# Nanobody variants against a gamma-glutamylcyclotransferase AIG2-like protein

The target is a gamma-glutamylcyclotransferase AIG2-like domain-containing protein from Nitrobacteraceae.

Target sequence: MTERLFVYGTLRRGSRHPWAAKLAASATCLGEARYNGRLYRITHYPGVVPSTQPDEWAYGDVFELRDPEILTALDAYEGCGPDDAEPTQYLRKLQKMTLADGTVVEAWMYVYNWSLENRERIKSGRFDEVES

Starting nanobody, numbered sequentially along the chain: QVQLQESGGGLVQPGGSLRLSCAASGFRFDIYDMYWVRQAPEKGLEWVSTIMWFGEITYYKDSVKGRFTVSRDNAKNTLYLQMNSLKPEDAAQYYCARGVKSEDPFAYRGQGTQVTVSS

All structures and effects on binding described here come from computational prediction, and none is measured.

## Loop contacts around target Tyr77, Trp19 and Asp83

Applied to the starting nanobody, the CDR3 swap G99R is predicted to be highly detrimental to binding. Binder Gly99 only grazes target Ala76 and Tyr77, and with arginine there the nanobody has no reliable pose. A positive charge may be hard to accommodate beside these helix residues. The starting sequence remains the working design, on which the next variant is built.

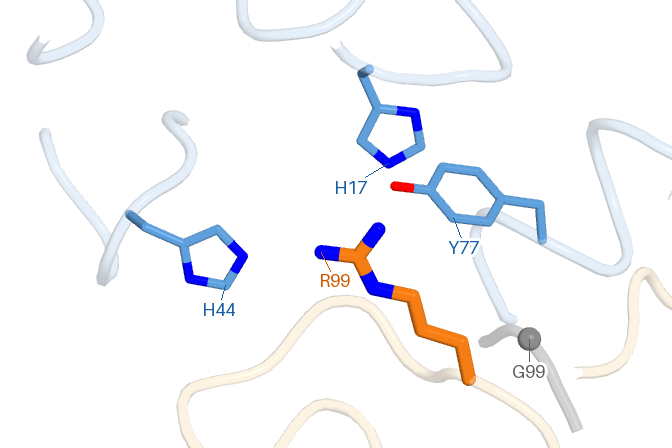
G99R laid onto the earlier pose, with the old side chain gray, the new one orange, and target His17, His44 and Tyr77 blue. Only one of the repeated predictions is pictured each time, with dashes for its possible hydrogen bonds; a bond that most other predictions lack is treated as absent in the text.

Once M52W is introduced in CDR2, the modelled interaction weakens sharply. Binder Met52 rests against target Trp19 and Lys22, whereas the tryptophan variant cannot be placed with confidence. A flexible methionine plausibly follows this surface better than a rigid indole does.

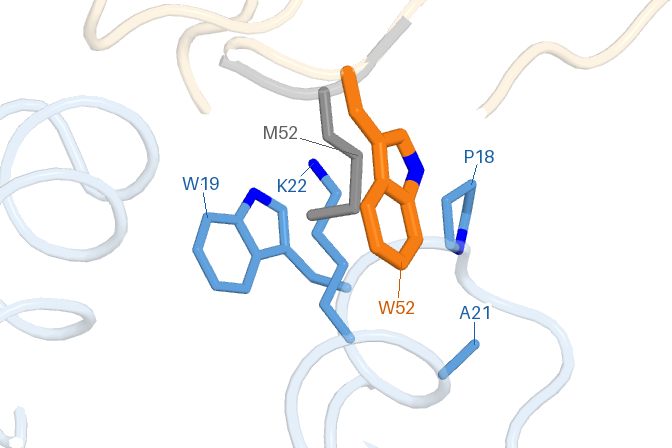
M52W beside target Pro18, Trp19, Ala21 and Lys22.

The R28T variant's predicted engagement with the target intensifies. In CDR1, binder Arg28 hydrogen bonds to target Asp83 through its backbone. Threonine keeps that bond and adds one from its side chain, suggesting that a short hydroxyl donor is better placed for this carboxylate than a long, positive side chain. R28T enters the working design.

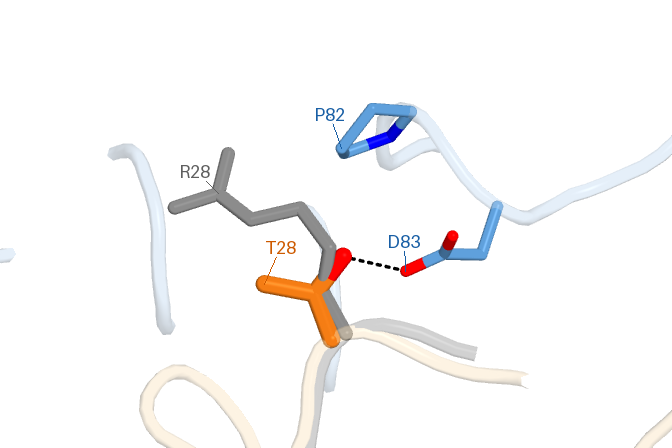
R28T beside target Pro82 and Asp83.

The computed affinity conferred by Y32E falls far below that of the working design. Binder Tyr32 lies against target Ala76 and Asp83 and hydrogen bonds to the latter. Glutamate leaves no dependable pose, perhaps because it removes the ring and brings a negative charge toward an acidic loop.

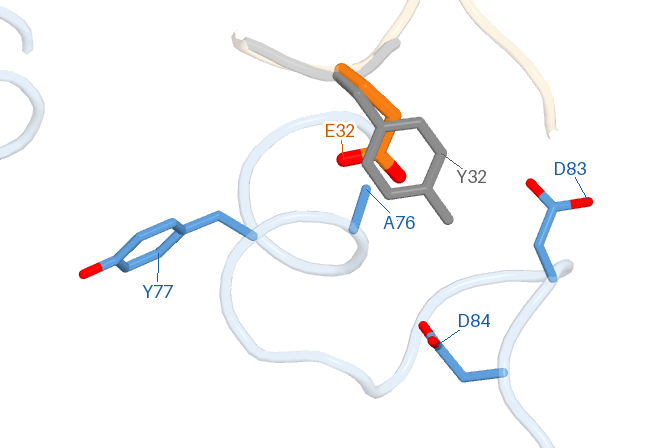
Y32E laid onto the earlier pose, with target Ala76, Tyr77, Asp83 and Asp84.

All told, the V100W variant is predicted to bind much more weakly. Binder Val100, in CDR3, makes only glancing contact with target Ala76, Tyr77 and Gly79, yet tryptophan leaves the binding mode uncertain. Light contact need not mean spare room, and the large ring may not fit here.

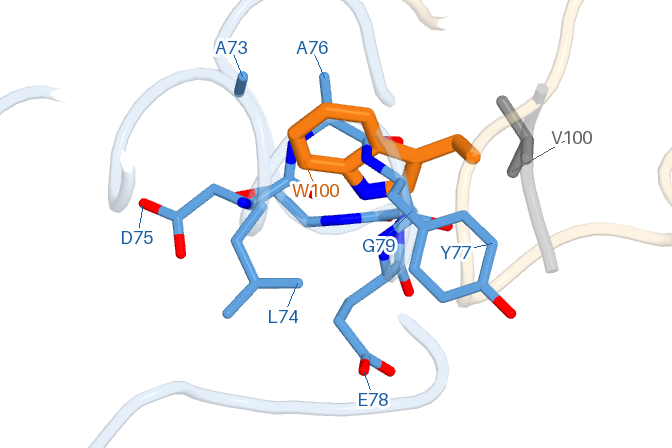
V100W laid onto the earlier pose, with the target stretch from Ala73 to Cys80.

Applied together, T28R and V100T are predicted to be very harmful to binding. No trustworthy pose remains to show binder position 28 at target Asp83, or binder position 100 near target Tyr77. The first swap undoes an earlier gain, but the starting nanobody does dock with Arg28, so the added polarity of Thr100 probably contributes too. Neither swap is kept.

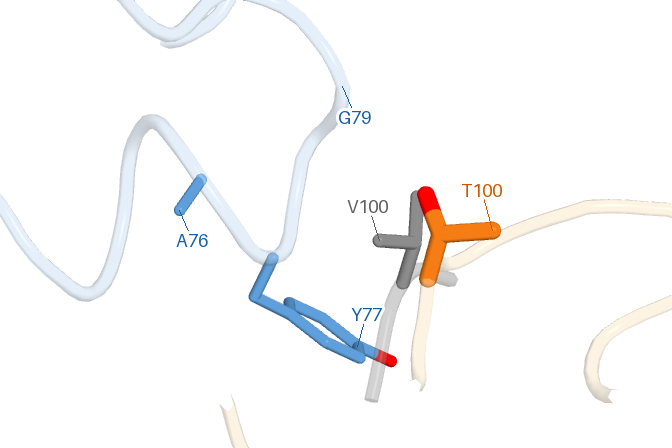
V100T beside target Ala76, Tyr77 and Gly79.

## CDR2 and CDR3 against the target helices

With M52E in place, the computed interaction weakens greatly. In the working design, binder Met52 sits against target Pro18 and Trp19, and glutamate trades these for target Lys22. That lysine gains a salt bridge to binder Asp33 and loses its contact with binder Phe54. The new charge pair apparently cannot make up for the lost nonpolar packing.

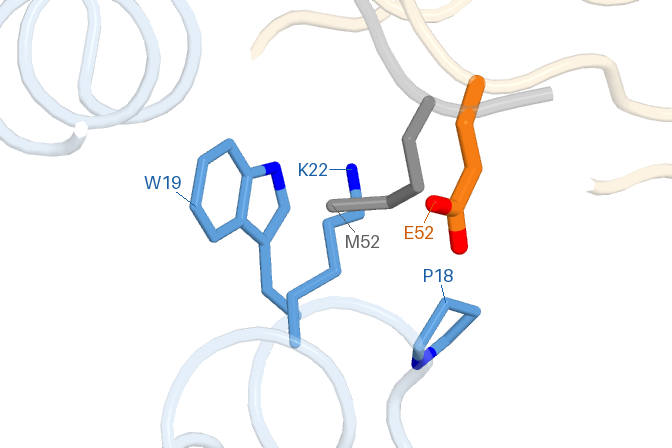
M52E beside target Pro18, Trp19 and Lys22.

The G99W variant's engagement is expected to remain about steady. Where binder Gly99 only brushes target Ala76 and Tyr77, tryptophan leans on Tyr77 and hydrogen bonds to its backbone. Binder Lys101, however, loses its own packing and backbone bond with that tyrosine. The exchange seems to cancel out, and the working design keeps glycine. It also suggests that size alone does not explain the arginine result.

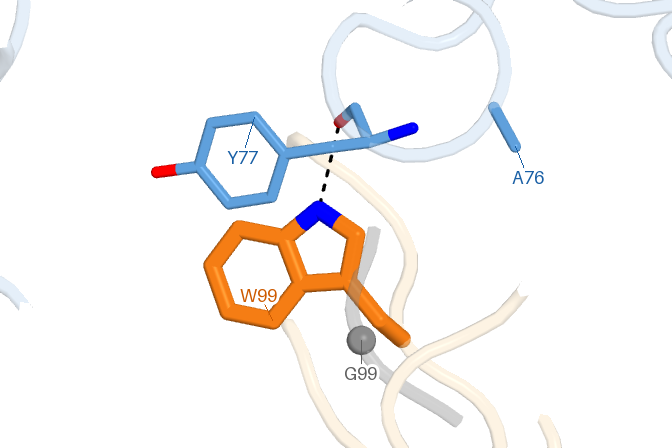
G99W beside target Ala76 and Tyr77.

The predicted affinity conferred by W53Y with F54N far exceeds that of the working design. Binder Tyr53 keeps the tryptophan's contacts with target Trp19 and Ala73 but gives up Ile70. Binder Asn54 scarcely reaches target Lys22, against which the phenylalanine lies.

The gains appear further along CDR2, where binder Glu56 forms a salt bridge with target Lys22 and binder Ile57 settles against target Ala21 and Lys22. Smaller side chains may let the loop sit better on this helix, though the credit cannot be divided between the swaps. Both are carried forward.

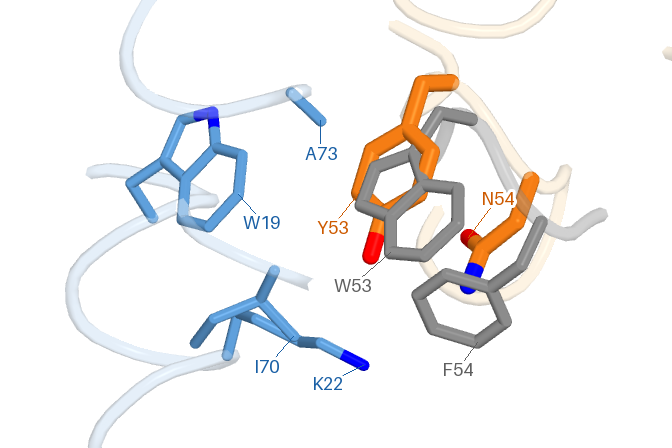
W53Y and F54N beside target Trp19, Lys22, Ile70 and Ala73.

## CDR1 and CDR3 along the acidic loop

Overall, the variant with T28N and Y32V is predicted to bind far more weakly. In the working design, binder Thr28 hydrogen bonds to target Asp83, while binder Tyr32 covers target Ala76 and Asp83. The variant has no convincing pose. Either swap could disturb this patch, and their effects cannot be separated.

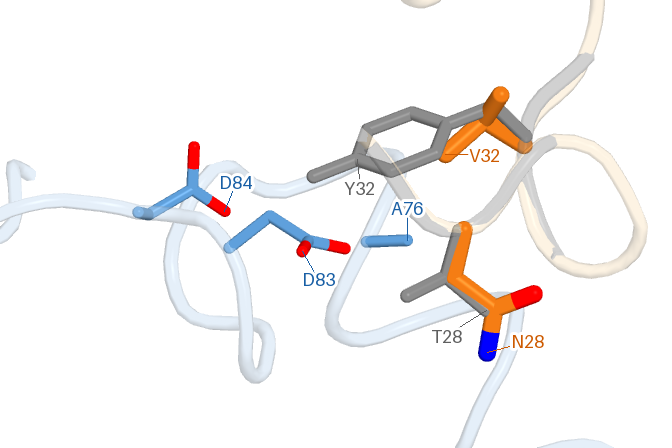
T28N and Y32V laid onto the earlier pose, with target Ala76, Asp83 and Asp84.

In CDR3, S102Y is predicted to be strongly detrimental to binding. Binder Ser102 lightly touches target His44, Tyr45 and Gln89, whereas tyrosine presses on target Gly79 and Gln89 and hydrogen bonds to the Gly79 backbone. Meanwhile, binder Lys101 loses its packing on target Glu78 and its backbone bond to Gln89, and binder Glu103 loses a salt bridge with target Arg119. The cost to these neighbours probably outweighs what the ring adds.

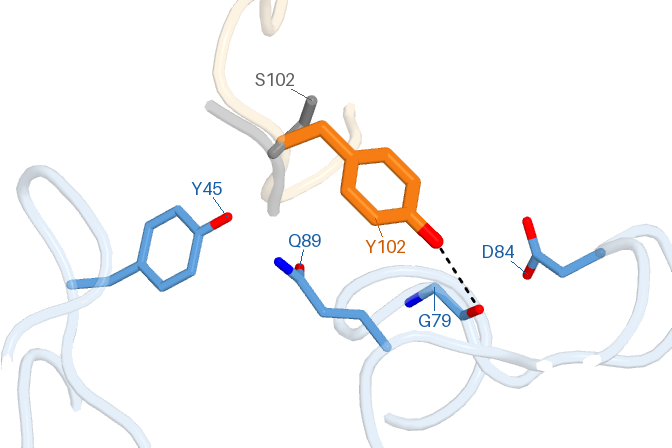
S102Y beside target Tyr45, Gly79, Asp84 and Gln89.

Once Y32P is introduced, the modelled interaction weakens severely. The binder ring that rests on target Ala76 and Asp83 is gone, and the nanobody cannot be positioned reliably. Proline may also distort CDR1, but loss of the tyrosine is the feature shared by every variant at this position.

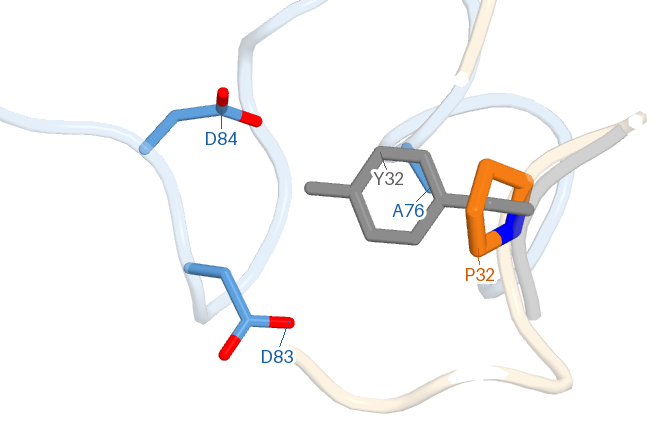
Y32P laid onto the earlier pose, with target Ala76, Asp83 and Asp84.

The T28I variant's predicted engagement fades steeply. Isoleucine is branched like threonine but has no hydroxyl, and the hydrogen bonds to target Asp83 give way to no lasting contact. The pose shifts: binder Tyr32 leaves target Asp83, binder Ile57 leaves target Ala21, and binder Tyr59 loses a hydrogen bond to the backbone of target Arg16. Thr28 therefore seems to help orient the whole nanobody, and it stays.

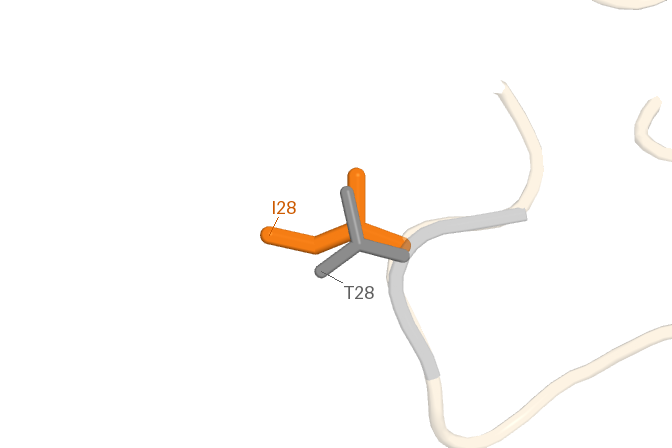
T28I with the old binder laid onto the new pose and no target residue near enough to draw.

## The surface around target Pro18, Trp19 and Tyr77

The computed affinity conferred by D33M exceeds that of the working design. Binder Asp33, in CDR1, hydrogen bonds to target Trp19, while methionine nestles against target Pro18, Trp19 and Tyr77. These rings plausibly prefer a flexible nonpolar neighbour to a carboxylate, which is costly to remove from water.

Elsewhere, binder Tyr53 gains contact with target Lys22, while binder Tyr59, Lys101 and Glu103 lose interactions with target His17, Gln89 and Thr43, respectively. D33M joins the working design.

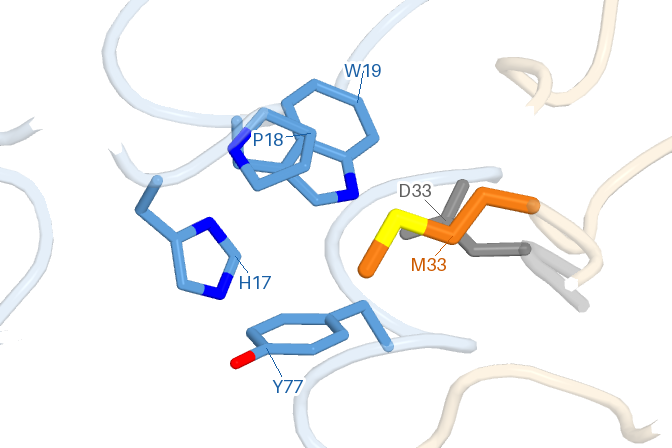
D33M beside target His17, Pro18, Trp19 and Tyr77.

On balance, the variant with N54L and G99Q is predicted to bind about as well as the working design. Binder position 54 goes from skimming target Lys22 to having no consistent partner. Binder Gln99 lies against target Tyr77, which glycine hardly reaches, but binder Lys101 again loses its packing and backbone bond there.

Binder Lys101 and Glu103 regain target Gln89 and Thr43, respectively, and binder Ile31 loses target Thr72. The changes appear to offset one another, and neither swap is kept.

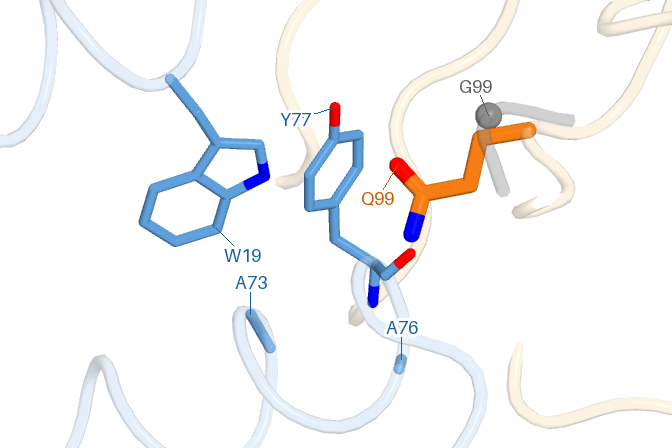
G99Q beside target Trp19, Ala73, Ala76 and Tyr77.

Applied as a pair, M52I and Y53V are predicted to be very damaging to binding. Binder Ile52 retains target Pro18 and Lys22 but lacks the methionine's contact with Trp19. Binder Val53 holds only target Ala73, losing the tyrosine's reach to Trp19 and Lys22. Their shared retreat from Trp19 is a likely cause, although neither swap is tested alone.

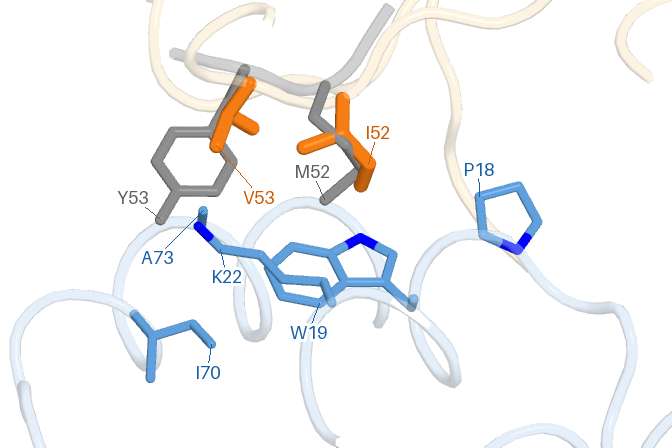
M52I and Y53V beside target Pro18, Trp19, Lys22, Ile70 and Ala73.

When M52V is introduced, the modelled interaction weakens. Binder Met52 spans target Pro18, Trp19 and Lys22, but valine only just meets Pro18 and seems too short for the site. Binder Glu103 picks up contact with target Thr43 and a salt bridge with target Arg119, apparently without covering the loss.

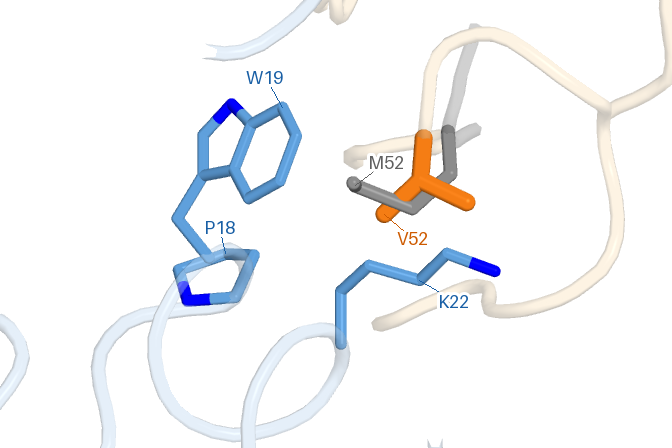
M52V beside target Pro18, Trp19 and Lys22.

With M52W, now made on the updated working design, predicted engagement fades sharply. Tryptophan touches target Pro18, Trp19 and Lys22 just as methionine does, so its own contacts do not explain the drop. Its bulk may displace its neighbours, since binder Ile31, Met33 and Tyr53 lose contact with target Ala73, Pro18 and Lys22, respectively. Met52 stays.

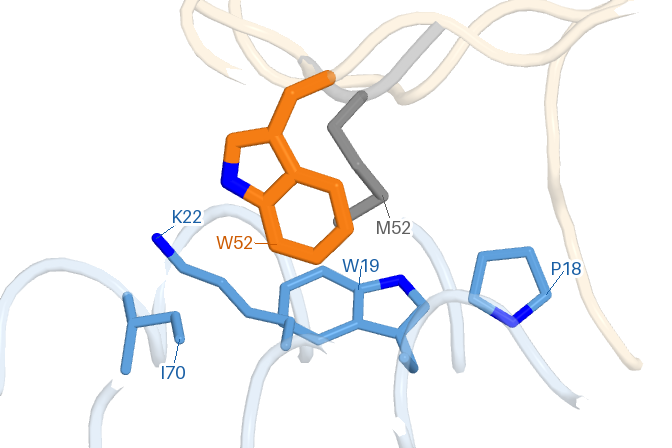
M52W beside target Pro18, Trp19, Lys22 and Ile70.

## The whole interface

The best design of the series carries R28T, D33M, W53Y and F54N. It is predicted to bind far better than the starting nanobody, and its interface is modelled with confidence.

Final sequence: QVQLQESGGGLVQPGGSLRLSCAASGFTFDIYMMYWVRQAPEKGLEWVSTIMYNGEITYYKDSVKGRFTVSRDNAKNTLYLQMNSLKPEDAAQYYCARGVKSEDPFAYRGQGTQVTVSS

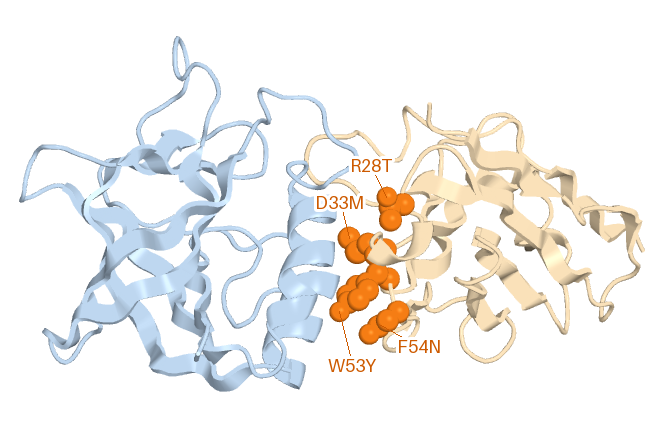
The final complex, with the target pale blue, the binder pale orange and the side chains that differ from the start as orange spheres.

Around target Pro18 and Trp19, the predictions favor long, flexible, nonpolar side chains, with methionine at binder positions 33 and 52 and further packing from binder Thr50 and Tyr59. Short, acidic or bulky aromatic replacements for Met52 are best avoided. Binder Tyr53 and Asn54 are favored as a pair, keeping a ring on target Trp19 while binder Glu56 and Ile57 engage target Lys22.

At target Asp83, the predictions favor a small hydroxyl donor at binder position 28 and tyrosine at 32. Binder Ile31 adds nonpolar contact with target Thr72, Ala73, Ala76 and Pro82. Every variant that removes Thr28 or Tyr32 fares much worse.

In CDR3, binder Lys101 carries the modelled interface, lying among target Tyr45, Tyr77 and Tyr90 and forming a salt bridge with target Glu78, though it is never itself swapped. The predictions favor leaving its neighbours as Gly99, Val100 and Ser102. Larger uncharged residues at 99 bring no evident gain, while arginine at 99, large rings at 100 or 102, and probably threonine at 100 are choices to avoid.